# Substitutions in a minibinder against lumazine synthase

The target was 6,7-dimethyl-8-ribityllumazine synthase from a Dehalococcoidia bacterium.

Target sequence: MTEIAPDSNGEGLRVCIVVAEWNAFVTHKLLEGAKSGLRENGVQSDDITIAWVPGSFEVPAATRWSAESGRFDAVIALGTVIKGETDHYEHIASQAAAGIMETSQATGVPVVFGVLTCETPEQALDRAGGTQGNKGEEAATAAIQMARLRQRLA

Starting minibinder sequence: GRILAPGLSEEILREHIDDLTKALEAAKNSDERFAVMSAFQKFVLDKYGVPAMAHDNNEGVLKVFLEVDGKGVKFVRLNVKIQ

Here is the predicted structure of the unmutated complex.
């Protein structure tokens, strides 16, 4: 039996962060968390690319372009959808998650889903650097771990 | 009042929130309300460089958040009639 331990060493990894402009107040905080998490784990600032898209519905397309480019070892998808903003709340979140999963499977490049789906703005802020930590930072750590796991399994 | 960003005082922001409230009251459906809130957020960011969020909760409460000097500033408008 062989067990591969989590590896959070980001040195030398190239990472693209796809971040939704919709609810930028929250997504900016997610982005800062992701940047901090990447840098604290050794990813160099020159190896981080940030791509803004209009909203969470556009996130899958940009993650696909990023993953297919061959330029990145991992992609982080950040966005925020809050209940009551649109009749499409659950559909947007579901479509973004499905597109990201399909992209990762099709390309072999890890894509980490950091799109918040919350009932209130306060819940979103709690998870973007508030009382519940920062989901962007967690996504950065996961992206590094998946990139390293892929290197060991591939 | 308080200066929130270059060119943006609390009084000026309140005028923008009044405009937002009127646009929300005129919106005919959820798609139009989404467009109105999206436009407001983009306008504040583009004009003042301030990340902003506008959210209504279907119960007549409009919340507006801004990030000023790394801190959140929250404005709440009650009894907003939204269709």
């Amino acid at each position: 039996m062989t067990e591969i331990a989590p590896d959070s060493n980001g040195e030398g990894l190239r990472v693209c962060i796809v971040v939704a402009e919709w609810n930028a107040f929250v997504t900016h905080k997610l982005l800062e968390g992701a940047k901090s998490g990447l840098r604290e784990n050794g990813v160099q600032s020159d190896d981080i690319t940030i791509a803004w898209v209009p909203g969470s519905f556009e996130v899958p397309a940009a993650t696909r372009w990023s993953a297919e480019s061959g330029r990145f070892d991992a992609v982080i998808a950040l966005g925020t959808v809050i209940k009551g903003e649109t009749d499409h709340y659950e559909h947007i979140a579901s479509q973004a998650a499905a597109g990201i999963m399909e992209t990762s499977q099709a390309t072999g490049v890890p894509v980490v889903f950091g799109v918040l789906t919350c009932e209130t703005p306060e819940q979103a802020l709690d998870r973007a650097g508030g009382t519940q930590g920062n989901k962007g930072e967690e996504a950065a750590t996961a992206a590094i771990q998946m990139a390293r796991l892929r290197q060991r399994l591939a | 009042g308080r200066i929130l960003a270059p060119g943006l005082s609390e009084e000026i922001l309140r005028e923008h929130i009044d405009d937002l409230t009127k646009a929300l009251e005129a919106a005919k459906n959820s798609d139009e309300r989404f467009a109105v809130m999206s436009a407001f957020q983009k306008f504040v960011l583009d004009k003042y460089g301030v990340p902003a969020m506008a959210h209504d909760n279907n119960e007549g409460v409009l919340k507006v958040f801004l990030e000023v000097d790394g801190k959140g500033v929250k404005f709440v408008r009650l009894n907003v009639k939204i269709q």

All structures and effects described here came from computational prediction, and none was measured.

## 1. Pro51Leu, Ala52Val and Phe65Tyr

The first candidate changed binder loop residues Pro51 and Ala52, along with Phe65 in strand 2. Their original contacts were unknown because the starting design could not be placed reliably on the target.

The candidate outperformed the start in silico and became the current lead. Leu51 lay against target Phe25 and His28, and Val52 grazed Phe25. Tyr65 met target Phe25, Pro121 and Glu122, hydrogen-bonding to the last. Covering Phe25 may have helped, but no single substitution could be credited.

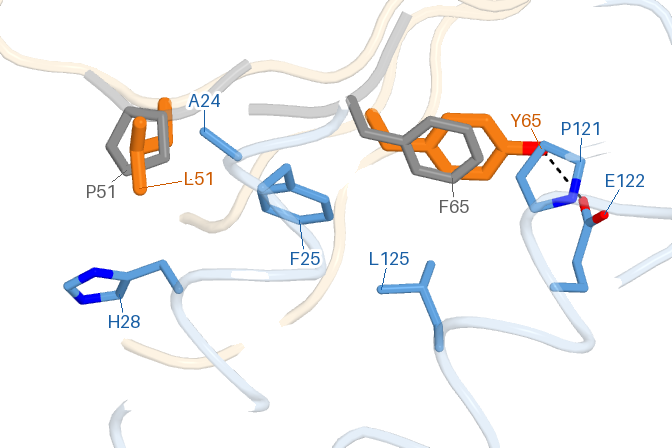
Phe65Tyr and Pro51Leu near target Phe25, His28, Pro121 and Glu122, with old side chains gray, new ones orange and target residues blue. In every panel, a dashed line is a polar contact in that particular model; only those that persist from model to model count as bonds in the text.

## 2. Asp56Leu and Lys74His

Binder Asp56, in strand 1, lightly touched target Gly84, while Lys74, in strand 3, formed a salt bridge with target Glu122.

Predicted affinity was higher with both replaced, making this the current lead. Neither new residue kept a steady target contact, and binder Leu51 lost its packing against target Phe25, so the contacts did not explain the gain.

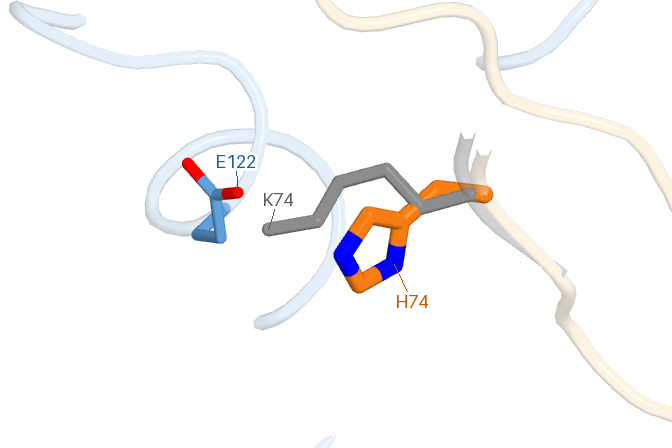
Lys74His beside target Glu122.

## 3. Leu51Pro

Proline returned to the binder loop in place of Leu51, which rested against target His28.

The calculation strongly disfavored this candidate, and leucine stayed. Pro51 contacted both Phe25 and His28 of the target, so lost contact was not the evident cause. Its rigid backbone may have suited the loop poorly in this particular sequence.

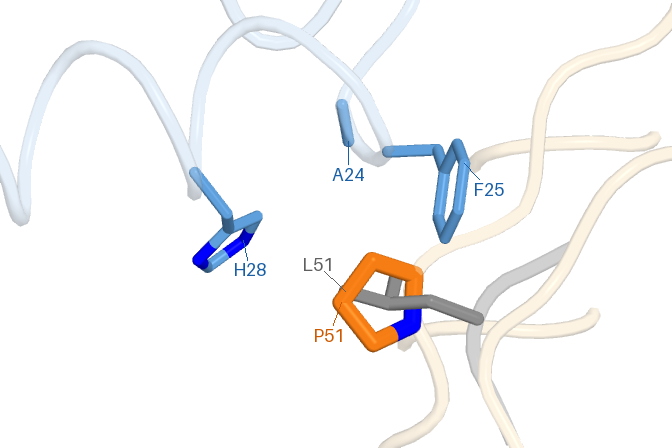
Leu51Pro with target Ala24, Phe25 and His28.

## 4. His74Lys

Binder His74, which had no consistent partner on the target, was changed back to lysine.

Predicted affinity was essentially unchanged, and the current lead was kept. Lys74 restored the salt bridge to target Glu122, and binder Ser38 gained contact with target Trp22. An exposed ion pair may only repay the cost of displacing water. The tie also pointed to Asp56Leu as the source of candidate 2's gain.

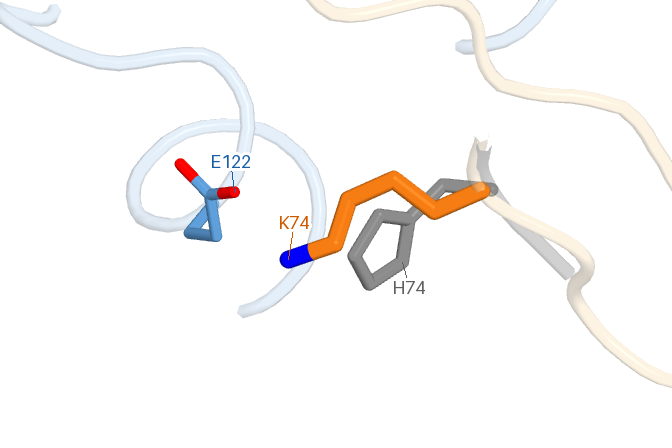
His74Lys next to target Glu122.

## 5. Tyr65Phe and His74Lys

The same lysine substitution was paired with removal of the hydroxyl from binder Tyr65. That tyrosine lay against target Phe25, Pro121, Glu122 and Leu125 and hydrogen-bonded to Glu122.

The pair was predicted to stabilize the complex and was carried forward. Phe65 kept the ring's contacts without the hydrogen bond, Lys74 bridged to target Glu122, and binder Lys63 settled against that glutamate too. Only the hydroxyl distinguished this candidate from candidate 4, so phenylalanine appeared preferable alongside Lys74, perhaps because it left Glu122 more accessible to the lysines.

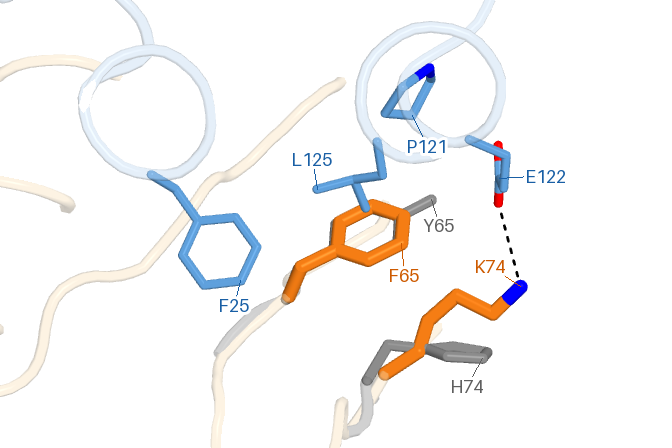
Tyr65Phe and His74Lys with target Phe25, Pro121, Glu122 and Leu125.

## 6. Gln41Arg, Asn58His and Leu66Gly

These binder positions only skimmed the target: Gln41 of helix 2 at Trp22, loop residue Asn58 at Gly84, and Leu66 of strand 2 at Phe25.

The candidate underperformed in silico and was dropped. Arg41 brushed target Ala24, and the other faint contacts persisted, leaving no clear explanation at the interface. Glycine may have loosened the strand, though its effect was not isolated.

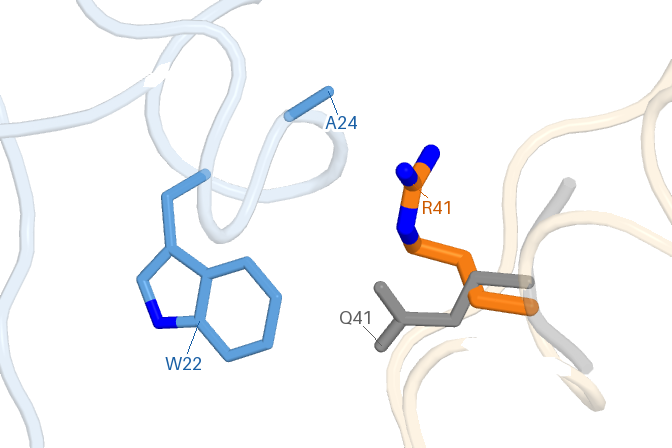
Gln41Arg near target Trp22 and Ala24.

## 7. Gly72Ile

Isoleucine replaced Gly72, a residue in binder strand 3 with no lasting target contact.

The calculation favored this substitution, and it joined the current lead. Ile72 reached target Leu125, probably extending the hydrophobic patch around binder Phe65. Beta-branched side chains also suit strands better than glycine does, which may have contributed.

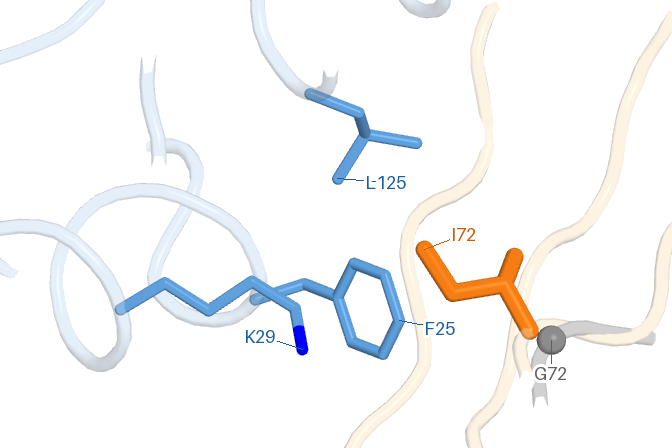
Gly72Ile with target Phe25, Lys29 and Leu125.

## 8. Phe34Arg and Leu51Pro

Phe34, in binder helix 2, leaned on target Trp22, while Leu51 covered target Ala24, Phe25 and His28.

Replacing both left predicted affinity about level, and neither change was adopted. Arg34 still lay against Trp22, but Pro51 only grazed Phe25. Binder Ile72 shifted from target Leu125 to Phe25, which binder Glu67 no longer covered. Proline had been very costly in candidate 3, so either Arg34 compensated or the lead's Ile72 made it tolerable.

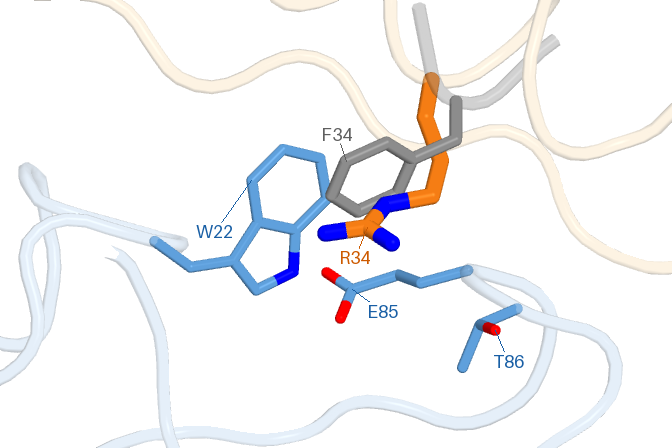
Phe34Arg near target Trp22, Glu85 and Thr86.

## 9. Gln41Val and Phe65Ala

Binder Gln41 had a marginal contact with target Trp22, whereas Phe65 nestled among target Phe25, Pro121, Glu122 and Leu125.

Predicted affinity was far lower, and the current lead stood. Neither Val41 nor Ala65 held a steady contact, and binder Ile72 lost target Leu125. Removing the central ring was the likelier cause, since alanine cannot fill that space, although the substitutions were not separated.

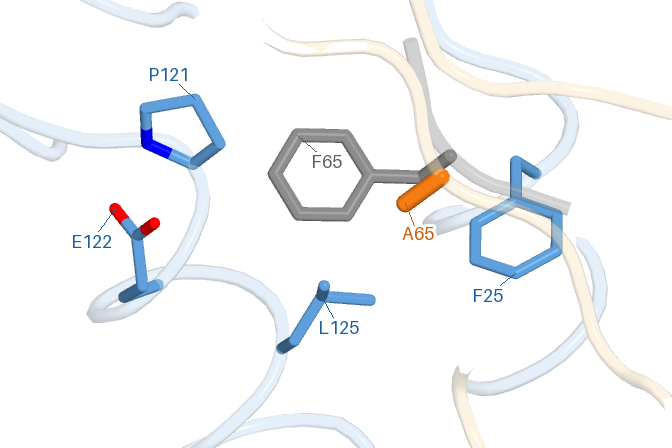
Phe65Ala among target Phe25, Pro121, Glu122 and Leu125.

## 10. Phe65Leu

This candidate changed only binder Phe65, exchanging the ring that spanned target Phe25, Pro121, Glu122 and Leu125 for leucine.

It was disfavored by the calculation and set aside. Leu65 retained only Pro121, while binder Met53 left target Leu125 for Asn23 and Ile82. Hydrophobicity alone seemed insufficient at a site suited to a broad, flat ring.

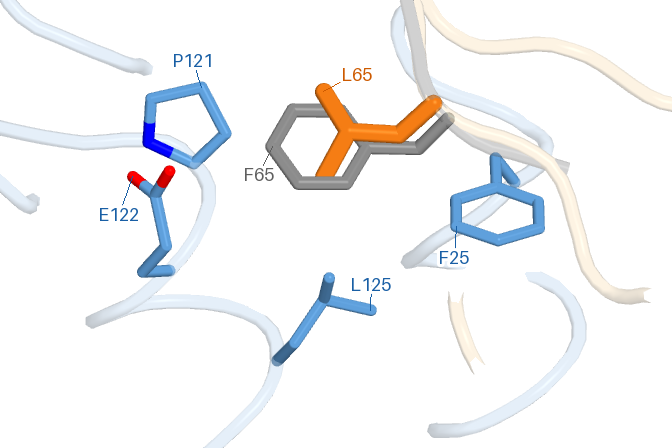
Phe65Leu facing target Phe25, Pro121, Glu122 and Leu125.

## 11. His55Val and Lys74Tyr

His55, in binder strand 1, contacted target Ile82 and Pro121 and hydrogen-bonded to the backbone of target Lys83. Binder Lys74 paired with target Glu122.

These substitutions were predicted to destabilize the complex greatly and were rejected. Val55 preserved the packing but not the hydrogen bond, and Tyr74 hardly reached Glu122. Binder Phe65 lost target Phe25, although binder Ile72 gained it and Ser38 met target Trp22. Since position 74 had tolerated losing its salt bridge earlier, the missing hydrogen bond was a plausible cause, but tyrosine's bulk could also have mattered.

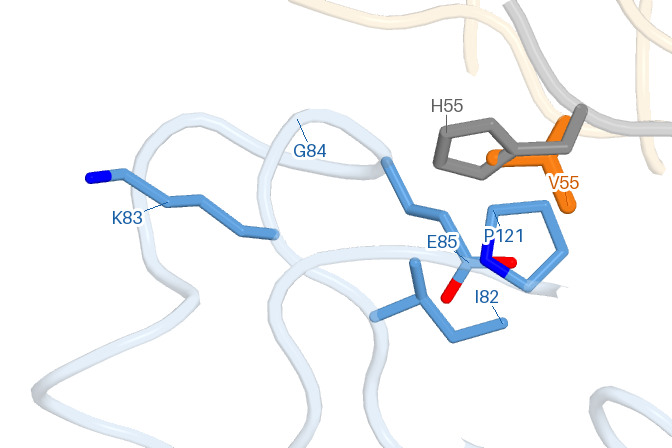
His55Val with target Ile82, Lys83, Gly84, Glu85 and Pro121.

## 12. Ser30Gly and Lys63Tyr

Ser30, in binder helix 2, hydrogen-bonded to target Asp87. Lys63, in strand 2, lay along target Glu122 and formed a salt bridge with it.

The candidate underperformed by a wide margin in silico and was discarded. Gly30 lost the hydrogen bond, Tyr63 merely brushed Glu122, and binder His55 lost its bond to the target Lys83 backbone. The combined loss of polar anchors probably mattered, though each substitution's share was unknown.

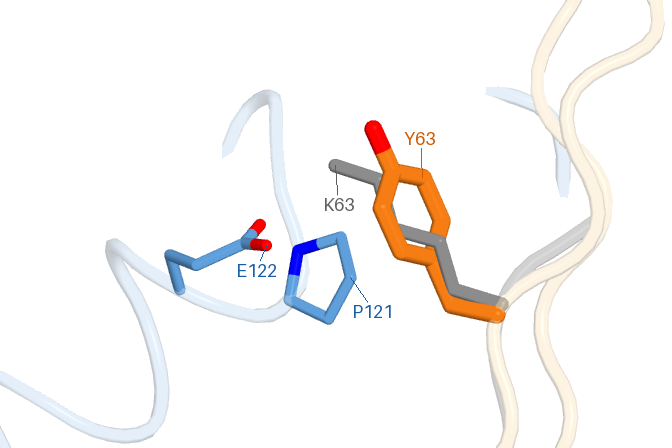
Lys63Tyr beside target Pro121 and Glu122.

## 13. Ser38Val and Val52Leu

Both binder residues sat at the interface's edge, Ser38 of helix 2 just touching target Trp22 and Val52 just touching target Phe25.

The calculation showed no clear preference, so the current lead remained. Val38 made no steady contact, and Leu52 still only skimmed Phe25. The added hydrophobic bulk apparently found little to bury.

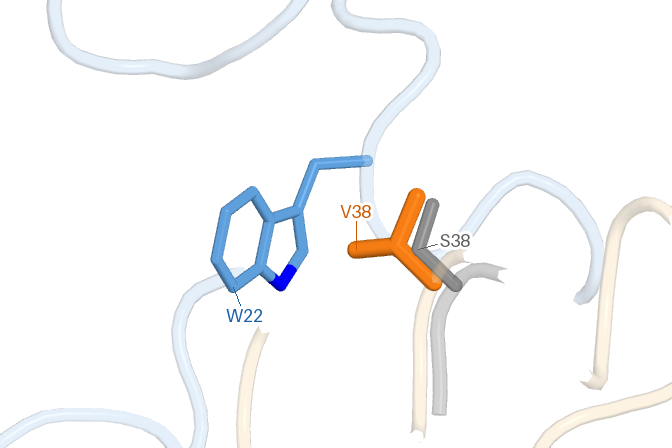
Ser38Val near target Trp22.

## 14. Val52Ala and Glu67Met

Binder Val52 grazed target Phe25. Glu67, in strand 2, rested on the same ring and formed a salt bridge with target Lys29.

Predicted affinity fell sharply, and neither substitution was kept. Ala52 retained its faint contact, and Met67 lay against Phe25 and Lys29 but offered no charge. Binder Phe65 also lost target Glu122. The broken salt bridge was a likely reason, although a cost from alanine could not be excluded.

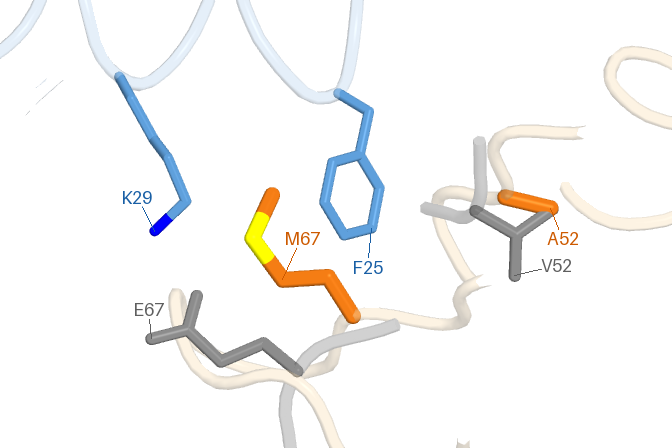
Glu67Met and Val52Ala with target Phe25 and Lys29.

## 15. Phe34Tyr, Leu51Phe and Leu56Gly

In the current lead, Phe34 contacted target Trp22, Leu51 covered target Ala24, Phe25 and His28, and Leu56 lightly touched target Gly84.

This combination was heavily disfavored by the calculation and was not retained. It could not be positioned confidently, so its contacts were unknown. Crowding by larger side chains and a strand loosened by glycine were both possible.

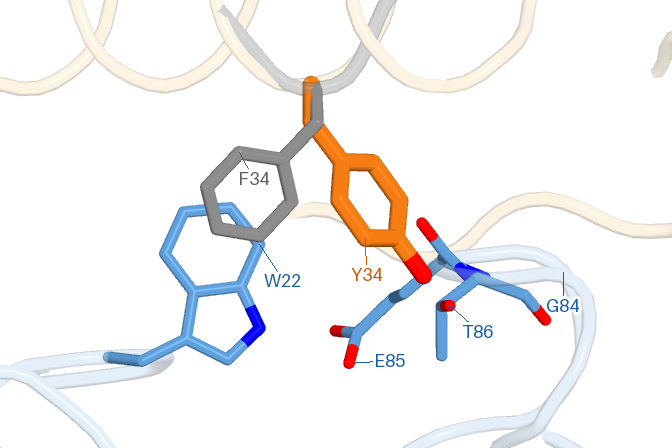
Phe34Tyr laid onto the current lead's pose, near target Trp22, Gly84, Glu85 and Thr86.

## 16. Phe34Arg and Leu51Ser

Arginine again replaced binder Phe34 beside target Trp22, while serine replaced Leu51 over target Ala24, Phe25 and His28.

The candidate roughly matched the current lead in silico and did not displace it. Arg34 kept Trp22 and hydrogen-bonded to the backbone of target Glu85, while Ser51 scarcely reached Phe25. As in candidate 8, binder Ile72 moved from target Leu125 to Phe25, and binder Glu67 lost that ring. Arginine or this rearrangement may have offset the missing leucine.

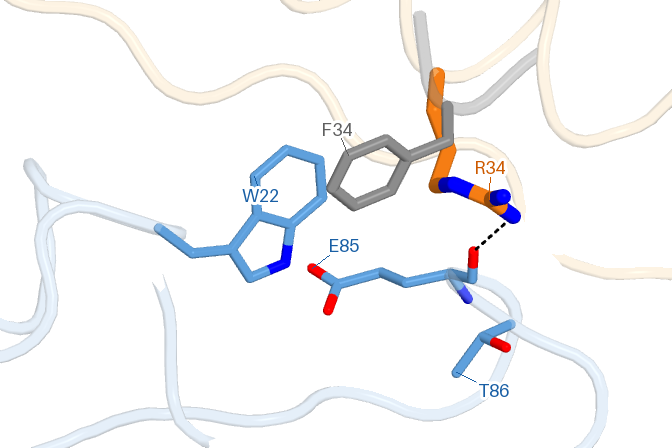
Phe34Arg alongside target Trp22, Glu85 and Thr86.

## What this target wants from a binder

Candidate 7 was the best overall, with predicted affinity far above the start and a confidently modelled interface. Its net substitutions were Pro51Leu, Ala52Val, Asp56Leu and Gly72Ile.

Final sequence: GRILAPGLSEEILREHIDDLTKALEAAKNSDERFAVMSAFQKFVLDKYGVLVMAHLNNEGVLKVFLEVDGKIVKFVRLNVKIQ

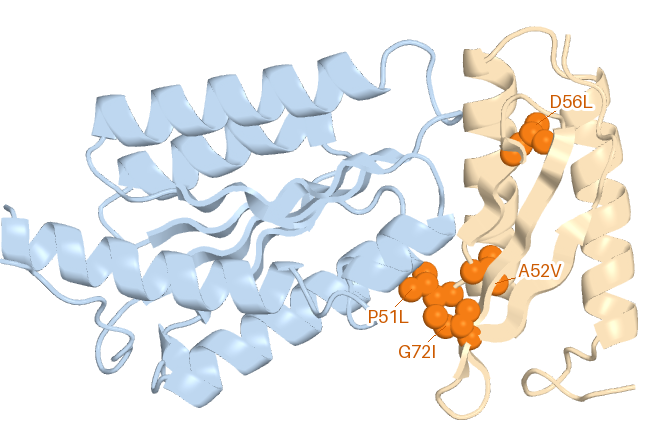
The final complex, with the target pale blue, the binder pale orange and side chains that differ from the start as orange spheres.

The predictions favored hydrophobic coverage of target Phe25, Pro121 and Leu125, centered on binder Phe65 and supported by Met53, which was never varied, and Ile72. Binder Leu51 extended this coverage to target Ala24 and His28. Position 34 supplied a large side chain against target Trp22, and designs with arginine there and Ile72 tolerated losing Leu51. Leucine was also preferred to aspartate at binder position 56, despite little contact.

Around this patch, the favored design matched polar groups: binder Ser30 to target Asp87, His55 to the target Lys83 backbone, Glu67 to target Lys29, and Lys63 and Lys74 to target Glu122. Restoring Lys74 alone made little difference.

The calculations argued against shrinking Phe65, and against combinations that removed the polar residues at binder positions 30, 55, 63 or 67 or put glycine into strands. Extra hydrophobic bulk at peripheral positions 38 and 52 brought no predicted benefit.